Swapping residues in a nanobody against a Ruminococcus hydrolase fold

The target is an alpha/beta hydrolase fold protein from an unclassified Ruminococcus, possibly a single domain of it: MKDGITKQYAVDEVKDTVKYMSNNADEYGIDSDNIFILGYSAGGYHAMAAALQLHKEGINVSGQILCYPFISDISEQYSELTDEQKKTIPPALFILAGDEPIGKGSPEYKSALDDNGIPTELITYDGALHGFIEENNPEYDKLHFHDSKSPEQEKMAGQTEDDIYAWIDKIIND

The starting binder is a nanobody, numbered sequentially along its chain: QVQLVETGGGLVQPGGSLRLSCTASGFTFEIIFMTWYRQAPGKQRELVAVIYTGNDETNYTDSVRGRFTISRDNTKNMVYLQMNSLKPEDTAVYYCNVNDSPSWGQGTQVTVSS

Computed backbone of the complex, before any changes:
């Protein structure tokens, strides 16, 4: 059966949200020059795909925060950009949870971005479980997708949030 | 509502093999990856294998790489885990998932004892 939400539909929702926030920045008190996107797991794929598609349309977010993202065909989409577009993709922060299998695709994509001079960082949290950030965020206490909630995971999630904010500050102040 | 049914677990000696199966139903989204997790006694559930439906690429944690093989049947929304060279450390309840949905099955117990 082919009922249900396609992955492009989810990507389109991210793109529409970015366009809406950019177009209505003054009304909401948002700095349209400092919009970041963040995605976890499959949402990391949606975030990356949205950033690339918006970039082809001339719309740029300030950065991408990619937590154990599902890579899939992102490298192919990137390779289809012009040389100028490849060099101007928004900066990316990759957050990986230990050696879990989904995160193992990120180093290859990061390498492609690095080869084109895109600012990237990749931080691996040894001992972290897939989903540790979103499942240990107090604002999302009702999320239980991966059963990764614990005091040890919560401490690492807090450290990761600090690292994310530090990275954002670096990007904004560059 | 996603429904996941795992089968194929059992008791096996070290060095033995088992093949786990999982049927997924009730989902309203395009499946883009399928996973196997395991939960050992006293531990949290951990992701051990993934298969991407677009190109059937696979990845594994280092502790199972070379011993476990994830695969799927494109026509039946089924995912499998072939487990070879089993070790006592592989003892756990094994769970499948699709797109990391919030739903979980009851899992299937794998026990490796000497």
């Amino acid at each position: 059966m082919k009922d249900g939400i396609t992955k492009q539909y989810a990507v389109d929702e991210v793109k529409d949200t970015v366009k809406y926030m950019s177009n209505n920045a003054d009304e909401y008190g948002i700095d349209s020059d400092n919009i970041f996107i963040l995605g976890y797991s499959a949402g990391g794929y949606h975030a990356m795909a949205a950033a690339l598609q918006l970039h082809k349309e001339g719309i740029n977010v300030s950065g991408q925060i990619l937590c154990y993202p599902f890579i899939s065909d992102i490298s192919e989409q990137y390779s289809e950009l012009t040389d100028e577009q490849k060099k101007t993709i928004p900066p990316a922060l990759f957050i990986l949870a230990g050696d879990e299998p989904i995160g193992k695709g990120s180093p290859e994509y990061k390498s492609a971005l690095d080869d084109n001079g895109i600012p990237t960082e990749l931080i691996t949290y040894d001992g972290a479980l897939h989903g540790f950030i979103e499942e240990n965020n107090p604002e999302y206490d009702k999320l239980h997708f991966h059963d990764s909630k614990s005091p040890e995971q919560e401490k690492m999630a807090g450290q990761t949030e600090d690292d994310i904010y530090a990275w954002i500050d670096k990007i904004i102040n560059d | 509502q996603v429904q996941l049914v795992e089968t194929g677990g059992g008791l096996v000696q070290p060095g033995g093999s088992l093949r786990l199966s999982c049927t997924a139903s009730g989902f309203t989204f395009e499946i883009i990856f399928m996973t196997w997790y395991r939960q050992a006694p006293g531990k949290q559930r951990e992701l051990v294998a993934v298969i991407y439906t677009g190109n059937d690429e696979t990845n594994y944690t280092d502790s199972v790489r070379g011993r476990f093989t994830i695969s799927r049947d494109n026509t039946k929304n089924m995912v499998y885990l072939q487990m070879n060279s089993l070790k006592p450390e592989d003892t756990a309840v094994y769970y499948c998932n699709v797109n990391d949905s919030p739903s979980w099955g009851q899992g299937t117990q794998v026990t490796v004892s000497s």

All structures and binding outcomes here are computer predictions, not measurements.

1. Q: The binder's G54, in CDR2, has no steady contact with the target. Does G54S hurt predicted binding? A: No, it is essentially unchanged. The serine makes a hydrogen bond to the target's S72, but this brings no clear benefit, perhaps because water serves both groups about as well. The starting sequence remains the working design.

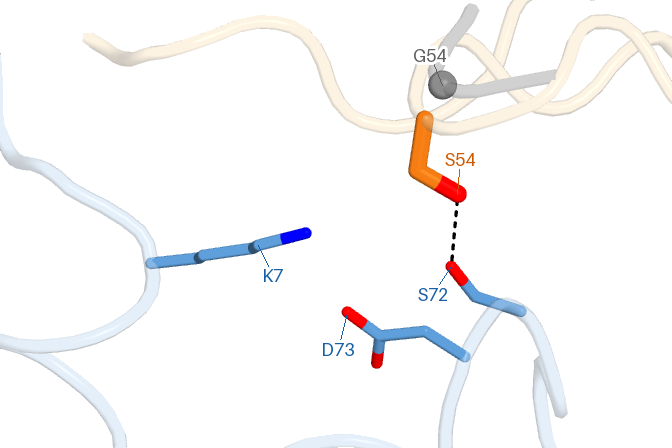
G54S near the target's K7, S72 and D73, with the old side chain in gray, the new one in orange and target residues in blue. In every panel, a dashed line is a polar contact in that particular model; the text follows the consensus of the predictions, so the two can differ.

2. Q: N59, also in CDR2, rests against the target's P101 and K104. Would N59D disrupt binding in the model? A: Yes, severely, and the candidate is dropped. No reliable bound arrangement emerges. An acid beside a lysine might look attractive, but aspartate lacks asparagine's hydrogen-bond donor, and its charge may sit poorly near the target's acidic D99 and E100.

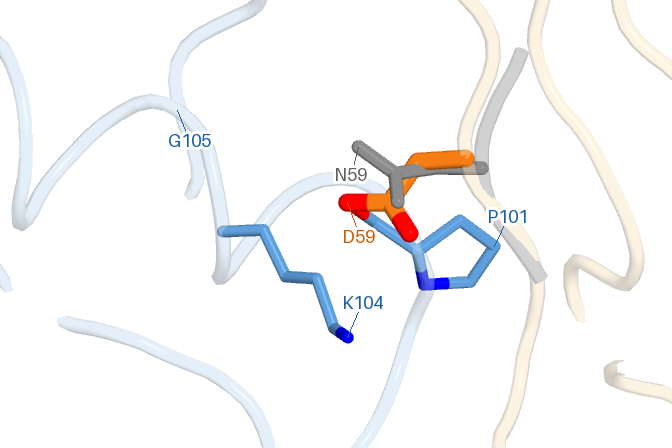
N59D with the target's P101, K104 and G105.

3. Q: In CDR3, D100 hydrogen-bonds to the target's S41, H130 and H146, while the binder's P102 lies against the target's F145. What does D100Y+P102V do to predicted affinity? A: It lowers it sharply, so neither swap is kept. The model cannot place this candidate with confidence. Replacing a compact acid with a bulky ring could break the polar network, and losing proline could loosen the loop, but the effects cannot be separated here.

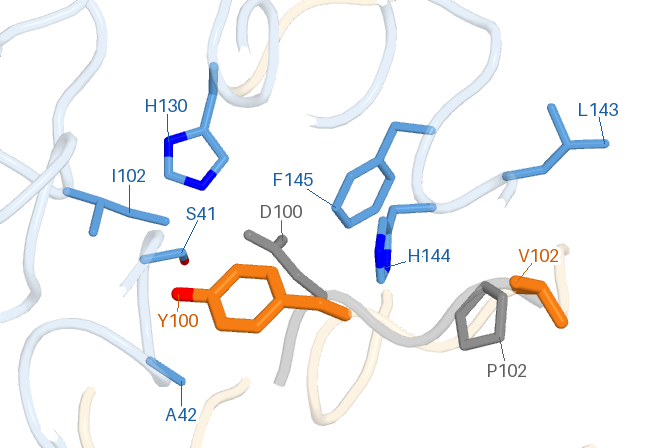
D100Y+P102V with target residues including S41, H130 and F145.

4. Q: F33, in CDR1, sits against the target's A42, F70 and I102. Should F33R be avoided? A: Yes, predicted binding drops steeply, and F33 stays. The candidate has no dependable docked position. These target side chains are all nonpolar, so they probably offer arginine nothing to offset the cost of burying its charge.

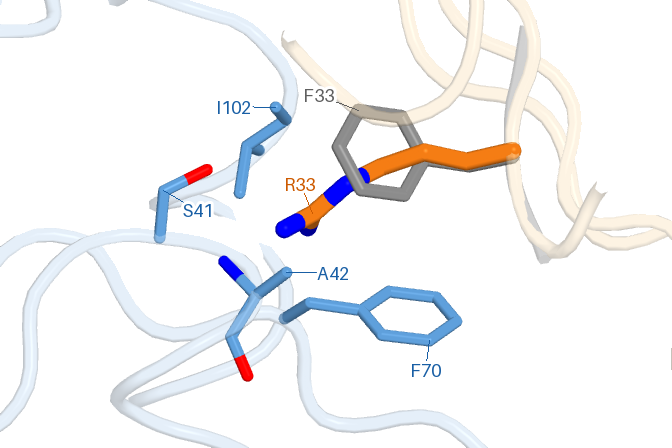
F33R overlaid on the working design's pose, with the target's S41, A42, F70 and I102.

5. Q: E30, in CDR1, pairs its backbone with that of the target's I5 and hydrogen-bonds to the backbone of K7. The binder's P102 touches the target's F145. Does E30L+P102F hurt predicted binding? A: Yes, badly, and both swaps are discarded. The model finds no convincing complex. Leucine has no side-chain group for hydrogen bonding, and phenylalanine needs more room than proline, so either could be responsible.

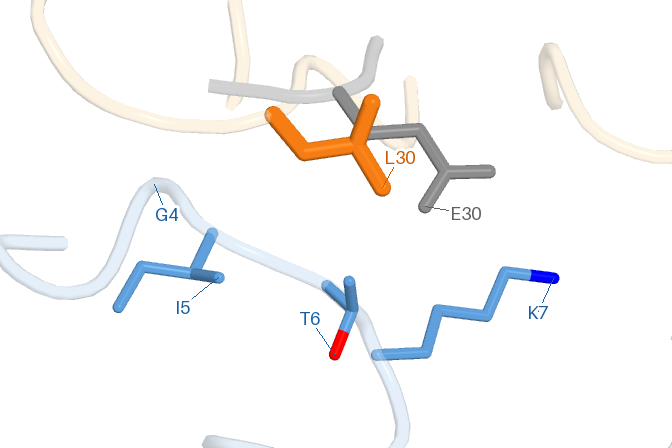
The E30L swap beside the target's G4, I5, T6 and K7.

6. Q: The binder's F33 meets the target's A42, F70 and I102, and its N59 meets the target's P101 and K104. Would F33Y+N59L disrupt modelled binding? A: Yes, heavily, and the working design is unchanged. How this candidate would dock is uncertain. Tyrosine may push a hydroxyl into a nonpolar patch, or leucine may miss the polar character of asparagine; the pair does not tell us which.

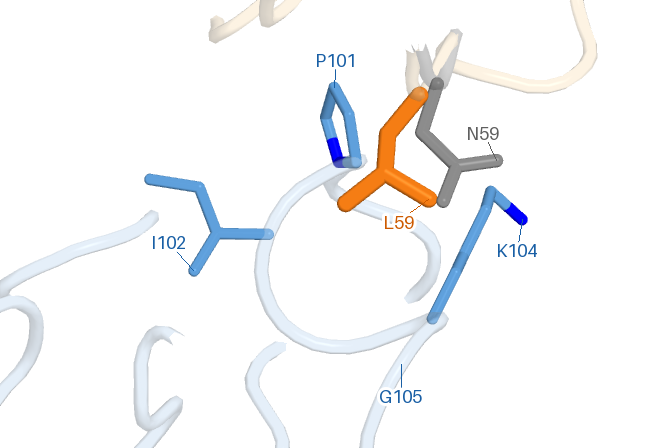
The N59L swap overlaid on the working design's pose, with the target's P101, I102, K104 and G105.

7. Q: V50, in CDR2, nestles against the target's P101 and I102, and the binder's P102 leans on the target's F145. What does V50H+P102A do to computed affinity? A: It falls a long way, and the pair is set aside. No trustworthy pose results. Histidine is larger and more polar than valine, while alanine gives up the proline ring. Every proline replacement so far has had a partner swap, so its own cost is unknown.

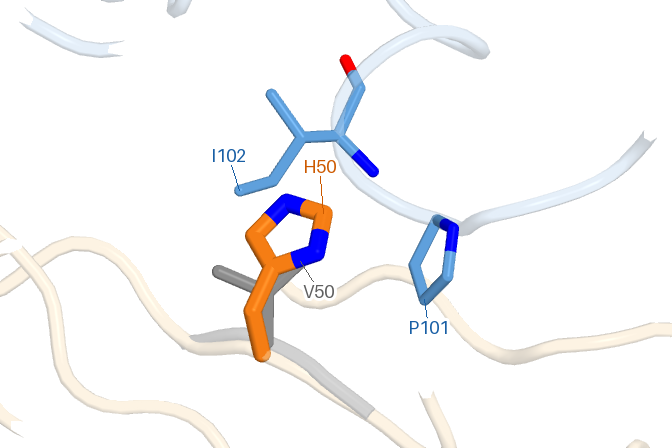
The V50H swap overlaid on the working design's pose, beside the target's P101 and I102.

8. Q: Take the binder's V50 alone, against the same target residues, P101 and I102. Should V50I be avoided? A: Yes, predicted binding drops dramatically, so valine stays. The model again fails to settle on a complex. Isoleucine keeps the chemistry and adds just one carbon, which suggests a tight fit that would also leave little room for histidine.

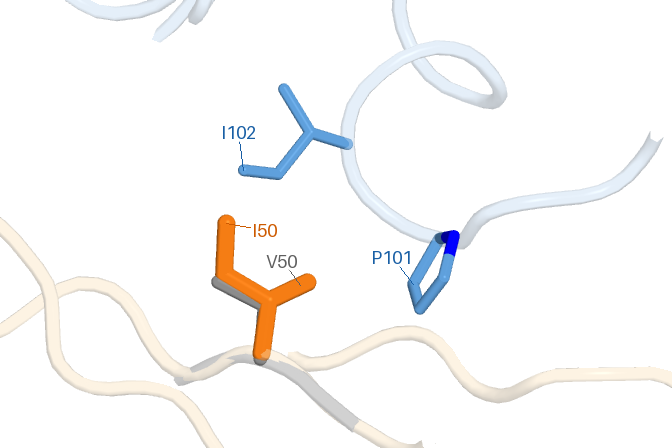
V50I overlaid on the working design's pose, next to the target's P101 and I102.

9. Q: T28, in CDR1, forms a backbone-to-backbone hydrogen bond with the target's I5. Does T28L hurt binding in the model? A: No, it stays about the same. Leucine preserves the bond, as one would expect of a contact that uses only the main chain. With nothing gained, the working design keeps threonine.

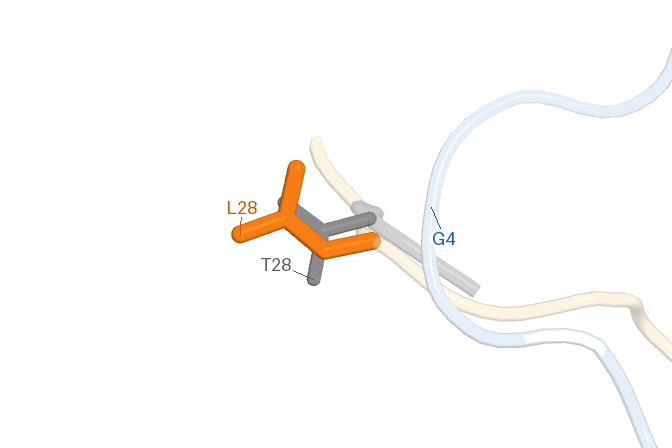
T28L beside the target's G4.

10. Q: The binder's T28 bonds to the backbone of the target's I5, and its D100 bonds to the target's S41, H130 and H146. Would T28H+D100Q disrupt predicted binding? A: Yes, drastically, and neither swap goes forward. No credible binding mode appears. Since position 28 tolerates leucine, suspicion falls on the longer, uncharged glutamine, although histidine has not been tested alone.

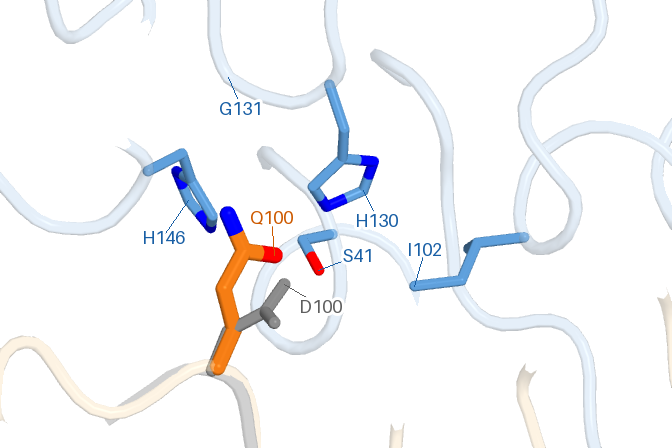
The D100Q swap overlaid on the working design's pose, with target residues including S41, H130 and H146.

11. Q: The binder's N99, in CDR3, makes no lasting contact with the target. What does N99E do to predicted affinity? A: It raises it, and this candidate becomes the working design. The glutamate only grazes the target's A42. Elsewhere, the binder's Y37 gains a hydrogen bond to the target's H146 and its T61 settles against the target's D99, while its D100 loses the bond to the target's H130. The benefit may come from a small resettling of the whole interface.

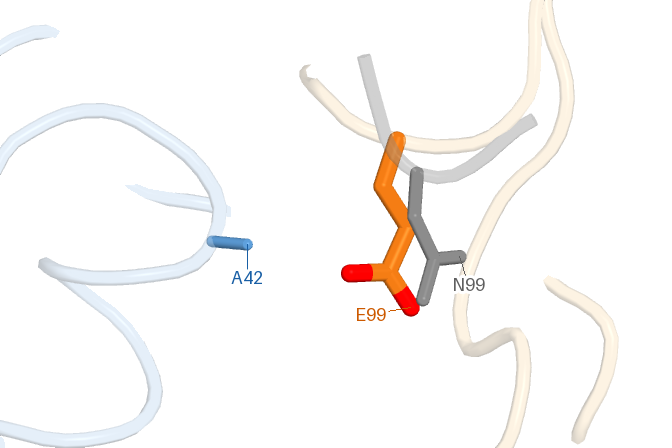
N99E near the target's A42.

12. Q: In the working design, I32 in CDR1 touches the target's K7, Y45 and F70, and Y52 in CDR2 also touches F70. Should I32L+Y52T be avoided? A: No, it boosts predicted binding, and both swaps join N99E in the working design. L32 keeps isoleucine's partners and also reaches the target's A42, while the smaller T52 still meets F70. Leucine's different branching may fit this largely nonpolar surface better, but neither swap can be credited alone.

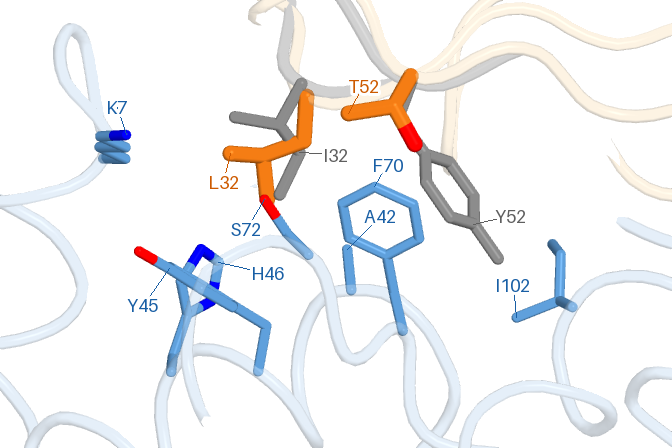
I32L+Y52T with target residues including K7, A42, Y45 and F70.

13. Q: With those changes around it, the binder's F33 still contacts the target's A42, F70 and I102. Does F33R hurt predicted binding in this setting? A: Yes, once more by a wide margin, and it is rejected. The model offers no firm placement. Getting the same result with different neighbors strengthens the inference that this patch does not accept a long, charged side chain.

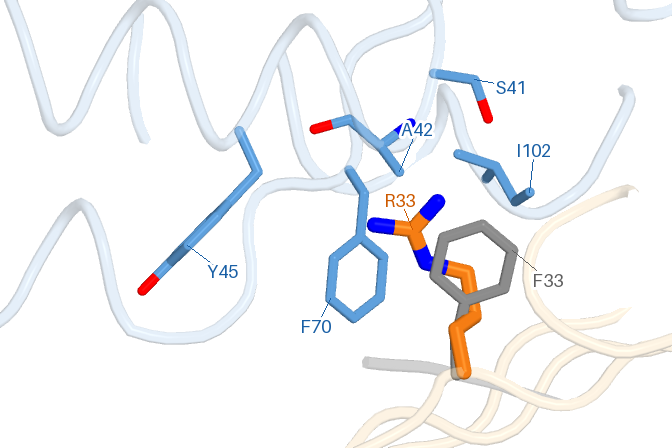
F33R overlaid on the working design's pose, with the target's S41, A42, Y45, F70 and I102.

14. Q: The binder's N59 still lies against the target's P101 and K104. Would N59S disrupt modelled binding? A: No, it looks undisturbed, though the working design retains asparagine. Serine touches the target's P101 and hydrogen-bonds to its backbone, but no longer reaches K104. The binder also loses the Y37 bond to the target's H146 and the P102 contact with the target's F145. Taken with the aspartate and leucine candidates, this suggests that a small, neutral, polar residue suits the site.

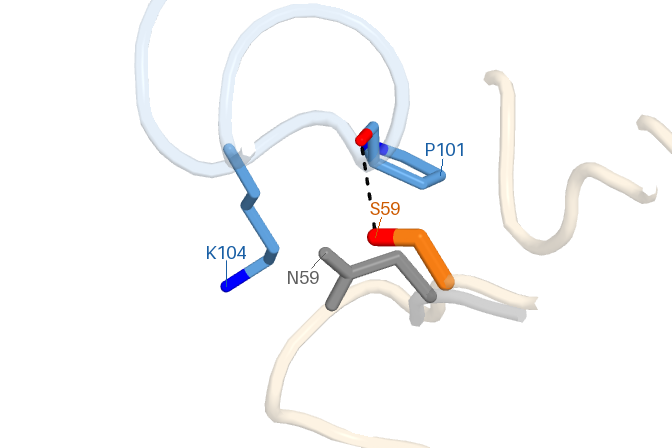
N59S beside the target's P101 and K104.

15. Q: The binder's E30 now lies along the target's T6 and K7, besides bonding to the backbones of I5 and K7. What does E30M do to predicted affinity? A: It lowers it, so glutamate stays. Methionine keeps only the main-chain bond to I5, and the binder's framework residue Q44 loses a hydrogen bond to the target's S150. The polar tip of glutamate, which leucine also lacks, probably helps secure CDR1.

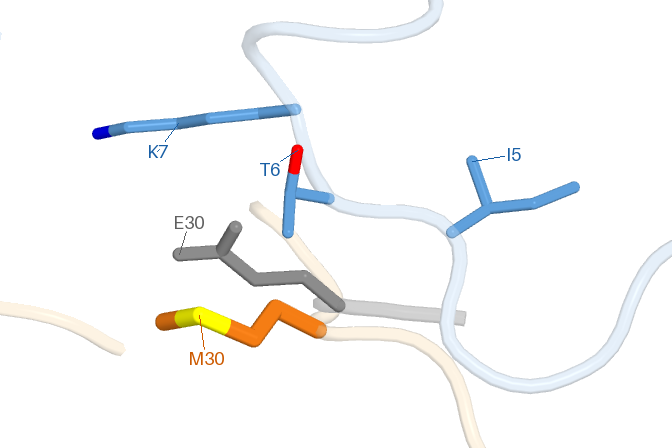
E30M alongside the target's I5, T6 and K7.

16. Q: The binder's E30 holds the target's I5, T6 and K7, and its F33 covers the target's A42, F70 and I102. Should E30Q+F33L be avoided? A: Yes, computed binding drops markedly, and both swaps are left behind. Q30 keeps the T6 and K7 contacts and reaches the target's M1, but loses the backbone pairing with I5. L33 no longer touches A42, and the binder's L32 slips off the target's Y45. CDR1 appears to sit less snugly, though either swap could be the cause.

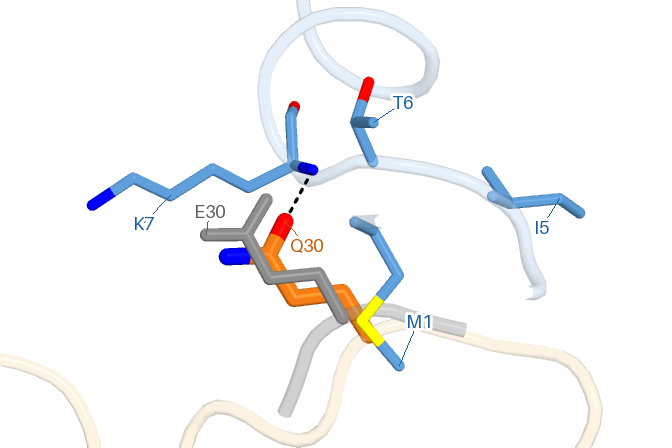
The E30Q swap with the target's M1, I5, T6 and K7.

17. Q: F29, in CDR1, rests on the target's I5. Does F29W hurt predicted binding? A: No, it helps, and the swap enters the working design. Tryptophan rests on the same residue, perhaps covering it more fully with its larger ring. The binder's D100 regains its bond to the target's H130, while its R45 loses contact with the target's D147. The contacts alone do not clearly explain the gain.

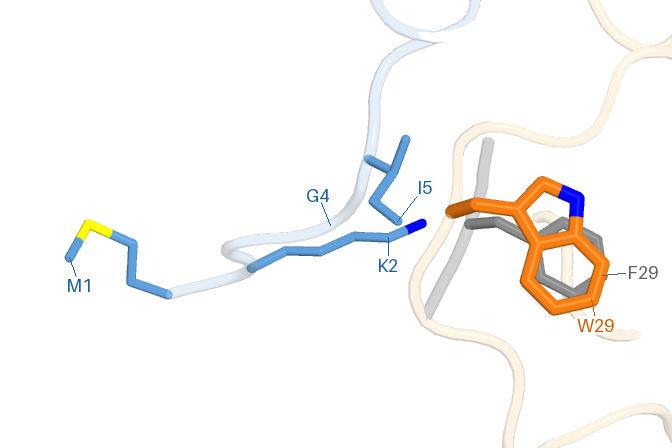
F29W near the target's M1, K2, G4 and I5.

18. Q: The binder's D100 now hydrogen-bonds to the target's S41 and H130. Would D100Y, on its own, disrupt predicted binding? A: Yes, greatly, and aspartate is retained. Tyrosine presses against the target's S41, A42 and F145 but makes neither of those hydrogen bonds. Added packing apparently cannot replace a short acid in this polar site, a reading that also fits the earlier tyrosine and glutamine candidates.

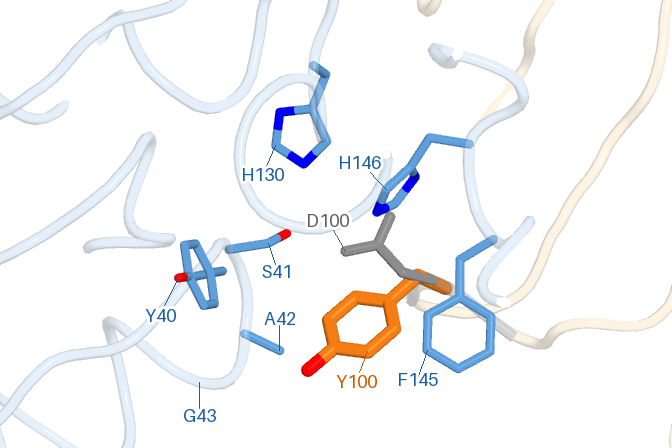
D100Y with target residues including S41, A42, H130, F145 and H146.

The best design overall is candidate 17, which carries F29W+I32L+Y52T+N99E. It has a confidently modelled interface and is predicted to bind far better than the starting nanobody.

Its sequence is: QVQLVETGGGLVQPGGSLRLSCTASGFTWEILFMTWYRQAPGKQRELVAVITTGNDETNYTDSVRGRFTISRDNTKNMVYLQMNSLKPEDTAVYYCNVEDSPSWGQGTQVTVSS

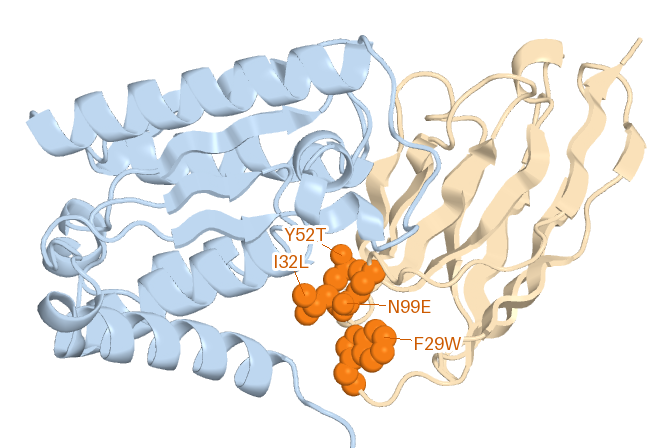
The whole final complex, with the target in pale blue, the binder in pale orange and the side chains that differ from the start as orange spheres.

What does this target want from a binder? The predictions favor close-fitting nonpolar side chains over the target's A42, F70, P101 and I102: phenylalanine at binder position 33, valine at 50, and leucine at 32 in combination with threonine at 52. Along the target's I5 to K7, they favor backbone pairing through binder positions 28 and 30, with tryptophan at 29 and glutamate at 30. In CDR3 they favor aspartate at 100, bonded to the target's S41 and H130, and glutamate at 99, whose effect seems indirect. Binder position 59 does best with asparagine or serine.

The framework also carries part of the modelled interface, although no candidate tests it. The binder's Q44 bonds to the backbone of the target's D147 to K149, its L47 lies against the target's E100 to I102 and H130, and its D62 forms a salt bridge with the target's K104. The binder's W104 and, in CDR3, P102 engage the target's F145.

The predictions argue against arginine at binder position 33, extra bulk at 50, aspartate at 59, methionine at 30 and tyrosine at 100. Replacing the binder's P102 is suspect but never isolated, while leucine at 28 and serine at 54 make little predicted difference.